Target, tail terminator protein from Cohnella (possibly one domain of it): MTTIFEVREAVIGTIGEAFPGMPILAEEIPQEQARPFFFVKDLPVVHSRIMGRRYVRSHSYEVQYFPSSIEGANQEILDVAERLTELLEQIRLGSGNLRGKGMRFETVEGVLRFMVTTDIHVFKTKEPVPLMGSASFKERVE
Binder, the starting nanobody: QVQLVESGGGLVQAGGSLRLSCAASGSTLSNYNVGWYRQAPGKQRELVAAITRRGSTNYADSVKGRFTLSRDNAKNTVYLQMNSLKPEDTAVYYCNVWYGTSYWGQGTQVTVSS

The predicted pose of the binder on its target:
Amino acid sequence: MTTIFEVREAVIGTIGEAFPGMPILAEEIPQEQARPFFFVKDLPVVHSRIMGRRYVRSHSYEVQYFPSSIEGANQEILDVAERLTELLEQIRLGSGNLRGKGMRFETVEGVLRFMVTTDIHVFKTKEPVPLMGSASFKERVE
Amino acid sequence: QVQLVESGGGLVQAGGSLRLSCAASGSTLSNYNVGWYRQAPGKQRELVAAITRRGSTNYADSVKGRFTLSRDNAKNTVYLQMNSLKPEDTAVYYCNVWYGTSYWGQGTQVTVSS
């Protein structure tokens, strides 16, 4: 089963491959962090039952970009936002891909805040046991 | 916590070479992306070279072909080989690592005389 950590690592890794040498933080921003850099914020994971044993686990992220200069960085921010939009349509996870969707962005106090969601489809199955069933957990990536 | 110690800086004549070392303790460097930054007096800190956890390297245009970044996992150390040094390479050089958060060393001075 694909873990919450693995999905986050896939998002961070996908960005890192497209922006070589760019720091990507996810836990805390040190006081004197050199620009430019990314900070990837985890948003709440949402579990939704679709039908029967079929569930969707939605992973959402806020990708923050701190541009090279504090002032006058609008073009830099827009260029990054366009690159993230194209890039995050396919989020590499092992030998496969997750689909990024629901993308939107805004600029707040000179920092790009880029939103993306990716879904993991999960199907709970019963394990075969004599006369008594038990559920097993299966996931399906779209 | 990761602690980083840079070494190998010093005074060198233009055209010379230095090798900077960044030794880590408290964690395994192979789990981190590593970057070398430099800061000249009165200037902003700038990225010089980086190596990702997967081993991909990136260099600033001003140092391409002259500087080489390498990683020695057995010694938990990253090196920056600096060849054909120029006076404009004079700066304090900082090691930086990031994965989740970022850690910085205290820096090592490199001075290139003409």

Residue numbers simply count along each chain, so the nanobody numbers follow no antibody numbering scheme.

The site on the target combines two acidic helix positions, E9 and E17, with a mostly loop stretch running from P20 to A34. In the starting design, binder residues R53 and R54 in CDR2 form salt bridges with E9 and E17, and N58 lies against P20. In CDR3, W98 covers G21 to L25, Y99 hydrogen bonds to E9, G100 pairs backbone to backbone with A26 and E27, T101 meets E28, and S102 touches L25 and P30 and hydrogen bonds to Q33. Framework residues L47 and W104 rest on G21 and A34.

Structures and outcomes alike are computed, not measured: each effect described here rests on how a structure prediction model rates the interface.

## Step 1: T101→R

What happens when T101, in the binder's CDR3, becomes arginine in the starting design?

Prediction: the substitution ranks better, and R101 is carried into the current lead. T101 hydrogen bonds to the backbone of the target's E28 and touches that residue. R101 lies against both E27 and E28 and forms salt bridges with them. A positive side chain facing two acidic ones is the likely reason. Elsewhere, binder residues R45 and W104 gain contact with A34 and Q33.

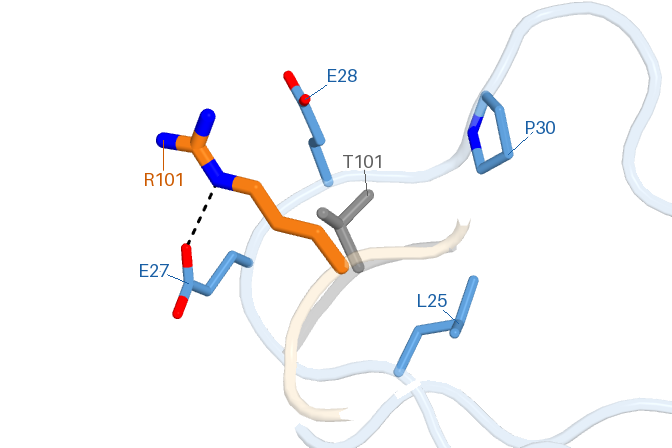
Close-up of T101→R, with the old side chain in gray, the new one in orange and target residues L25, E27, E28 and P30 in blue. Throughout, dashed lines are the polar contacts of just the one model drawn; the text follows the consensus of the predictions, so the two can differ.

## Step 2: S102→I

Next door in CDR3, does S102 tolerate isoleucine?

Prediction: S102→I ranks far worse, so the current lead keeps serine. S102 touches the target's L25 and P30 and hydrogen bonds to Q33. The model gives I102 no reliable position, so its new contacts are unknown. Isoleucine is bulkier than serine, which may be the difficulty.

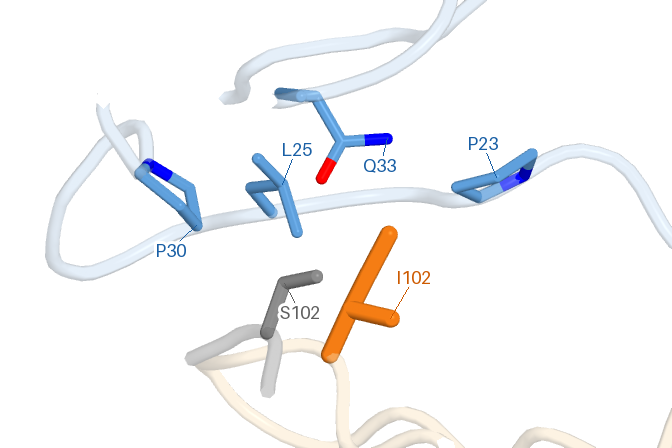
Close-up of S102→I beside target residues P23, L25, P30 and Q33.

## Step 3: N96→A + S102→E

Two CDR3 substitutions arrive together: N96 shrinks to alanine and S102 becomes glutamate. Does the pair help?

Prediction: the pair is expected to hurt badly, and neither substitution is kept. In the current lead N96 only grazes P23 and Q33, while S102 holds its contacts with L25, P30 and Q33. Neither new side chain is placed reliably. Glutamate is, like isoleucine, larger than serine, but the step doesn't show which substitution does the damage.

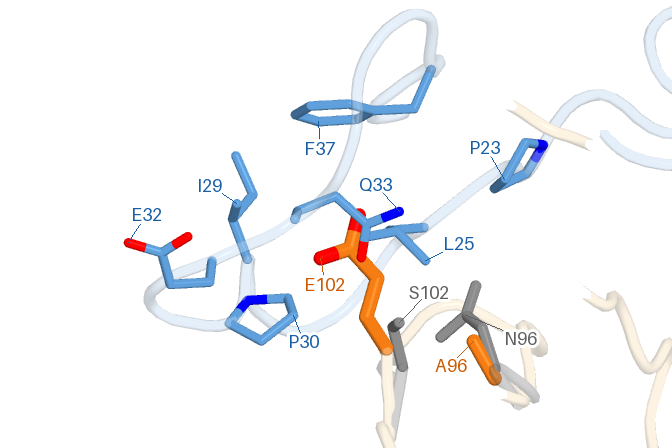
Close-up of N96→A and S102→E, laid onto the earlier design's pose, near target residues P23, L25, P30 and Q33.

## Step 4: A50→P + R54→Y

In CDR2, A50 becomes proline while R54 becomes tyrosine. How does this pair compare with the current lead?

Prediction: the predicted effect is strongly negative, and the lead is unchanged. A50 has only a marginal contact with the target's G21, whereas R54 forms a salt bridge with E17. Tyrosine has no positive charge with which to replace that bridge, a plausible part of the loss. Still, both substitutions come at once, neither new residue has a trustworthy position, and the blame can't be divided.

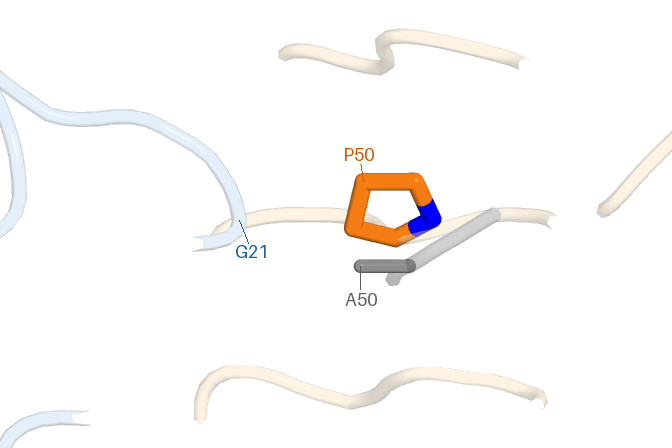
Close-up of A50→P and target residue G21.

## Step 5: T52→S

What does trimming T52, in CDR2, to serine do?

Prediction: the trimmed version is predicted to bind better, and S52 joins R101 in the current lead. Neither T52 nor S52 has a lasting contact with the target, so the contacts don't explain the gain.

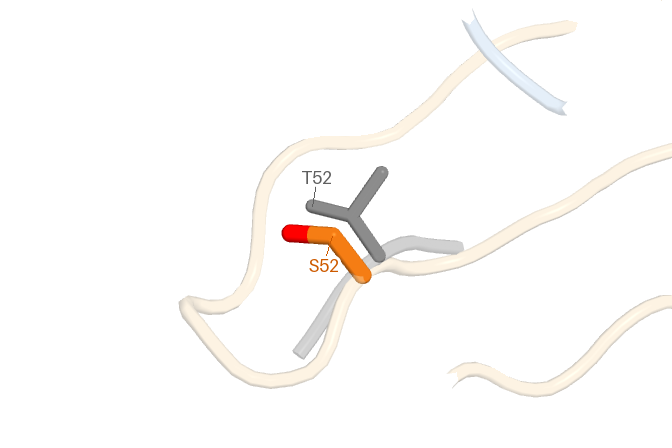
Close-up of T52→S, where no target residue is close enough to be drawn.

## Step 6: Y99→F

Y99 sits in the middle of CDR3. Can it lose its hydroxyl and become phenylalanine?

Prediction: this substitution is computed to be strongly unfavorable, and Y99 stays. Y99 touches the target's E9 and hydrogen bonds to it. Phenylalanine keeps the aromatic ring but can't make a side-chain hydrogen bond, which may account for the result in this lead. F99 has no dependable modelled position.

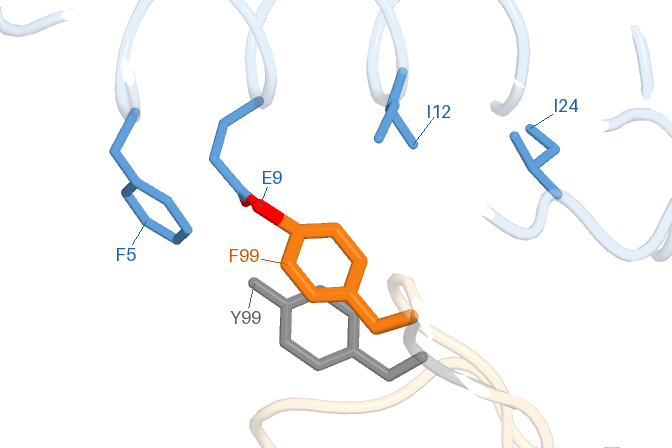
Close-up of Y99→F with target residues F5, E9, I12 and I24.

## Step 7: S102→I

The current lead now carries S52 as well as R101. Does isoleucine at position 102 fare differently in it?

Prediction: no; S102→I again ranks far worse, and serine remains. S102 still touches L25 and P30 and hydrogen bonds to Q33, and I102 again can't be placed with confidence. Added bulk remains a reasonable inference.

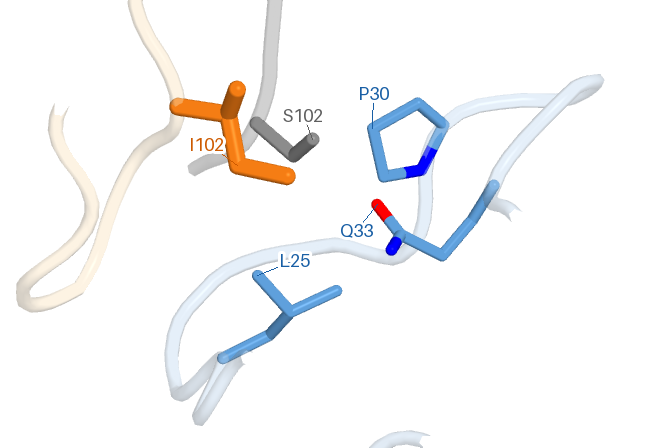
Close-up of S102→I with target residues L25, P30 and Q33.

## Step 8: W98→N + R101→T

Here the large aromatic W98 becomes asparagine, and R101 returns to threonine. What is the combined effect?

Prediction: the double substitution is predicted to bind much worse, so W98 and R101 both stay. W98 covers the target's G21, M22, P23 and L25, and R101 bridges to E27 and E28. Neither replacement is confidently positioned. Step 1 already favors arginine over threonine at 101, so the reversal probably contributes. The share due to W98 is not isolated, though asparagine is smaller and has no aromatic ring.

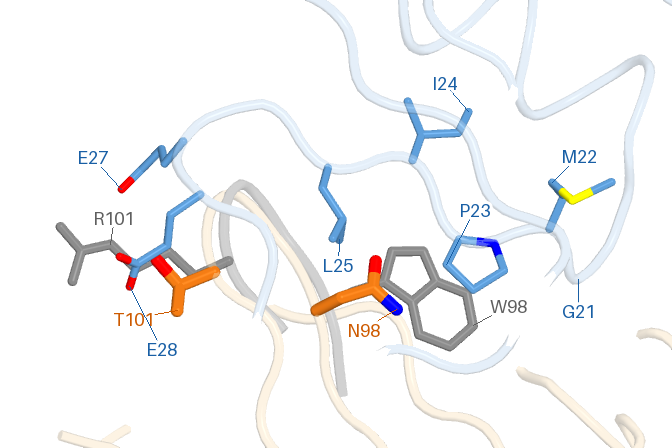
Close-up of W98→N and R101→T, laid onto the earlier design's pose, with target residues G21 to L25, E27 and E28.

## Step 9: N58→D

Does a negative charge at N58, in CDR2, improve on the neutral side chain?

Prediction: D58 ranks worse, and N58 is retained. Both asparagine and aspartate rest against the target's P20, so the listed contact is the same before and after and doesn't explain the drop.

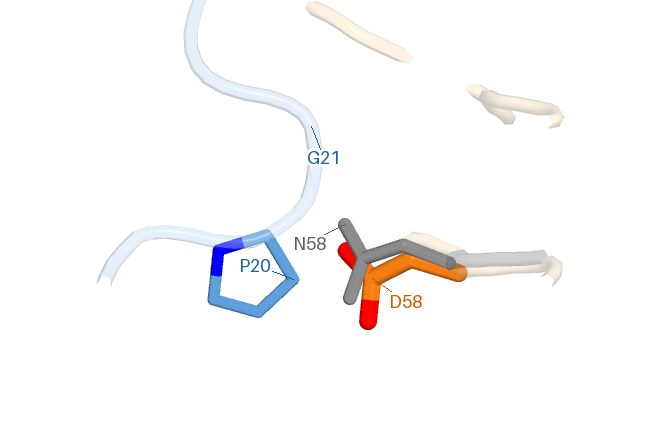
Close-up of N58→D beside target residues P20 and G21.

## Step 10: N58→R

And if the charge at position 58 is positive instead?

Prediction: arginine is expected to hurt badly, and N58 stays in the current lead. R58, too, keeps the contact with P20. Since both charges rank below asparagine here, the sign of the charge alone is no explanation, and the contacts offer no other.

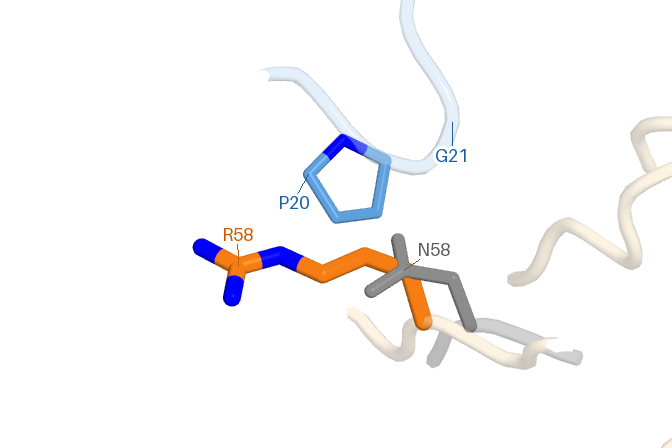
Close-up of N58→R beside target residues P20 and G21.

## Step 11: N96→Q

N96 only grazes the target. Would the longer glutamine do more?

Prediction: the predicted effect is strongly negative, and N96 stays. Q96 does gain a hydrogen bond to the target's Q33. At the same time W98 loses its contact with G21, and S102 loses L25 and P30. The longer side chain may disturb its CDR3 neighbors, at a cost greater than one new hydrogen bond repays.

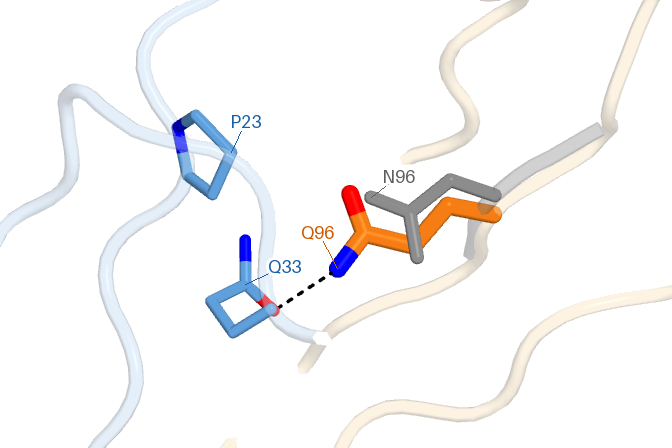
Close-up of N96→Q with target residues P23 and Q33.

## Step 12: S102→Y

Can S102 be replaced by tyrosine, which is large but carries a hydroxyl?

Prediction: S102→Y is computed to be strongly unfavorable, and serine holds its place. The contacts at stake are again L25, P30 and the hydrogen bond to Q33. Y102 has no reliable position. A hydroxyl evidently isn't enough, and size again looks like the likelier problem.

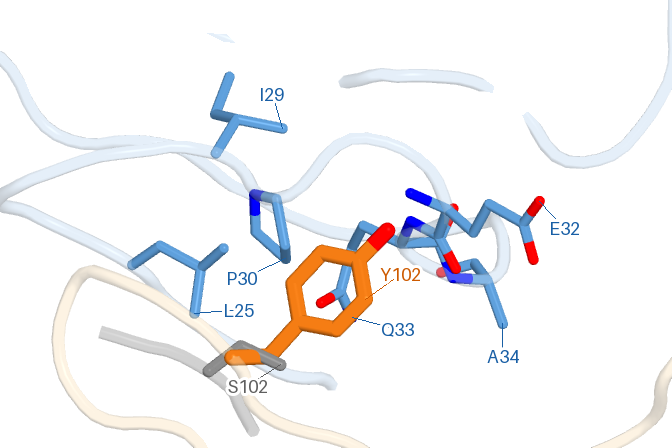
Close-up of S102→Y, laid onto the earlier design's pose, with target residues L25, P30, Q33 and A34.

## Step 13: N58→D + G100→S

Aspartate at 58 is now combined with serine at G100, in CDR3. What does the pair do?

Prediction: together they rank far worse, and neither is adopted. S100 keeps the backbone hydrogen bonds with the target's A26 and E27 and even adds contact with E27. D58, however, has only a faint hold on P20 and G21, and W98 loses G21. N58→D alone is already unfavorable in step 9; how much G100→S adds is not isolated.

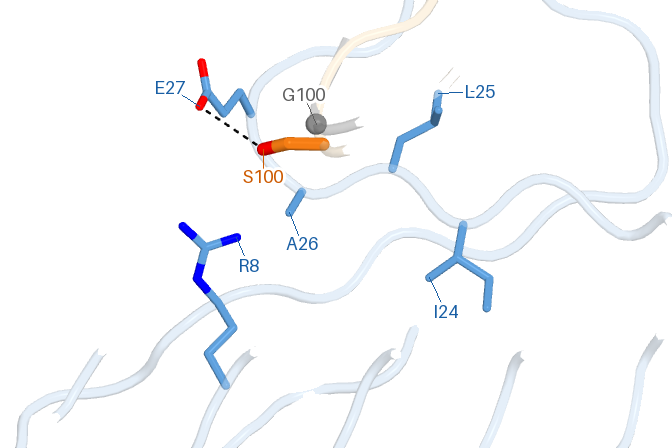
Close-up of G100→S with target residues I24, L25, A26 and E27.

## Step 14: R53→Y

In CDR2, what if R53 becomes tyrosine?

Prediction: tyrosine is predicted to bind much worse, so R53 stays. R53 forms a salt bridge with the target's E9. Tyrosine lacks the positive charge to do so, the probable reason for the loss, although the model finds no settled position for Y53.

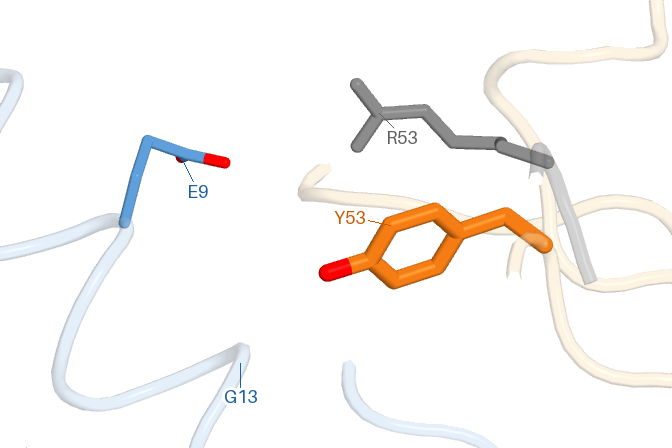
Close-up of R53→Y with target residues E9 and G13.

## Step 15: S56→Q + N96→T

S56, in CDR2, becomes glutamine, and N96, in CDR3, becomes threonine. Does this pair help?

Prediction: the pair is expected to help, and both Q56 and T96 enter the current lead. Neither has a lasting contact with the target. Elsewhere W104 gains E32, while S102 gives up P30. These small shifts don't explain the gain, nor can it be assigned to either substitution.

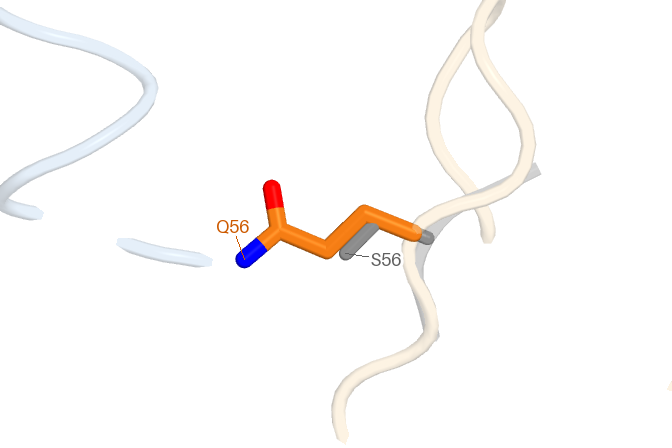
Close-up of S56→Q, where no target residue is close enough to be drawn.

## Step 16: R54→K + R101→S

R54 becomes lysine, keeping its charge, and R101 becomes serine, losing it. Is that a fair trade?

Prediction: it ranks far worse, and both arginines remain. R54 pairs with the target's E17, and R101 with E27 and E28. Serine can't supply a positive charge to that acidic pair, a likely contributor. Neither new residue is placed with confidence, and the effect of lysine is not separated.

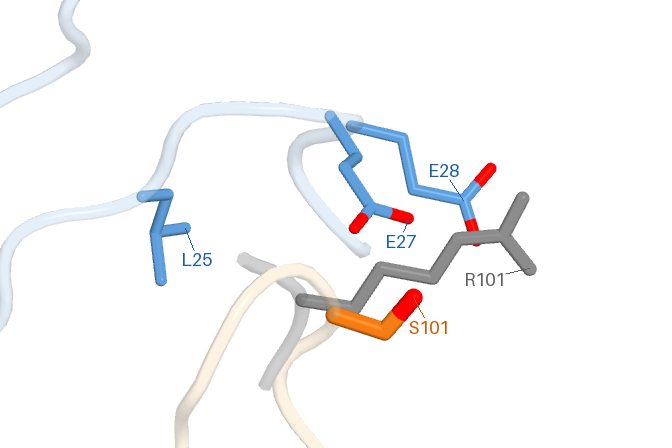
Close-up of R101→S, laid onto the earlier design's pose, with target residues L25, E27 and E28.

## Step 17: N58→D + Y99→F

Two substitutions already seen singly now come together, in a lead that also holds Q56 and T96. What is the outcome?

Prediction: the combination ranks better, and D58 and F99 are carried forward. F99 gives up the hydrogen bond to the target's E9 but touches E9, I12 and G13. D58 touches P20 and G21. Binder residue N33 gains hydrogen bonds to the backbone of G16 and P20, and S52 gains one to E17. In exchange, the salt bridges from R53 to E9 and R54 to E17 disappear, as does Y37's contact with A34. The wider nonpolar contact of F99 may help. Whether the reversal comes from the pairing or from the changed lead is not resolved.

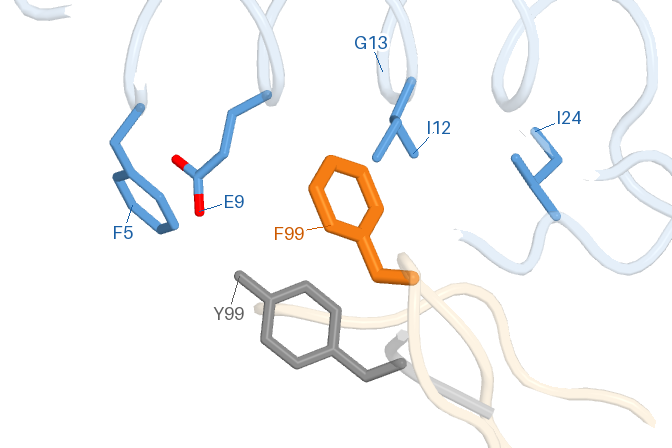
Close-up of Y99→F with target residues E9, I12, G13 and I24.

## Step 18: R54→L

With its salt bridge gone, does R54 still need to be arginine, or will leucine do?

Prediction: leucine ranks about the same, and the current lead keeps R54. Either residue hydrogen bonds to E17 through its own backbone and touches E17. R54 also touches the target's R92, a like charge. Leucine removes that likely repulsion but loses the contact too, which may be why little changes.

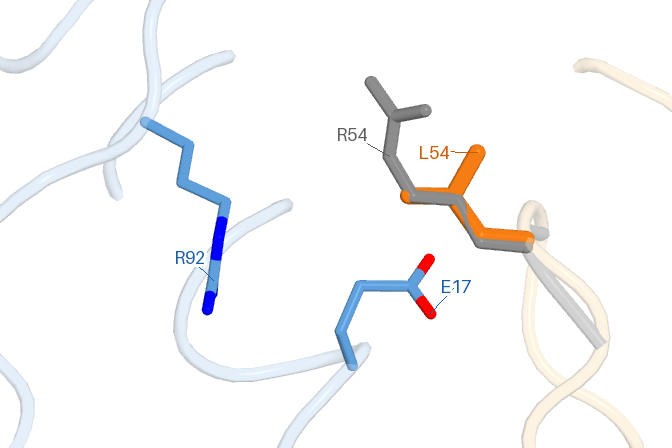
Close-up of R54→L with target residues E17 and R92.

## The final design

The overall best is the lead from step 17, which combines T52→S, S56→Q, N58→D, N96→T, Y99→F and T101→R. It ranks far better than the starting design, and its interface is modelled with confidence.

Final binder: QVQLVESGGGLVQAGGSLRLSCAASGSTLSNYNVGWYRQAPGKQRELVAAISRRGQTDYADSVKGRFTLSRDNAKNTVYLQMNSLKPEDTAVYYCTVWFGRSYWGQGTQVTVSS

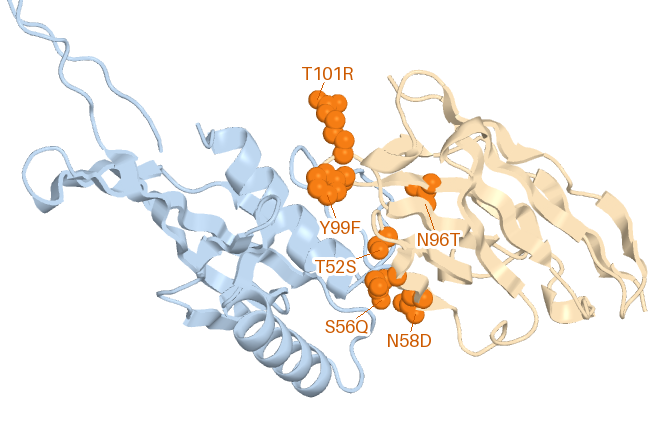
The whole final complex, with the target in pale blue, the binder in pale orange and the side chains that differ from the start as orange spheres.

## What this target wants from a binder

The predictions favor a CDR3 that covers the G21 to I24 loop with a broad aromatic, W98, though its replacement is tested only alongside another substitution. G100 pairs through its backbone with I24, A26 and E27, and serine there is untested alone. At 101, arginine suits the acidic E27 and E28: it beats threonine directly, though in the final design only contact with E27 remains. At 102, small serine is favored; isoleucine and tyrosine each rank far worse, and glutamate does so in a pair.

Position 99 wants an aromatic, but the choice depends on context: phenylalanine fails alone in an earlier lead and succeeds later with D58. Position 58 is equally conditional, with aspartate unfavorable alone and arginine more so. At 96, glutamine is best avoided, while threonine is accepted alongside Q56.

In CDR2, serine at 52 is favored over threonine and finally hydrogen bonds to E17. Arginine at 53 matters while it pairs with E9; in the final design it reaches E17 through its backbone, and its side chain is not retested. Position 54 then accepts arginine or leucine about equally. The broadest caution is against adding bulk at 102, or judging a substitution apart from the lead that carries it.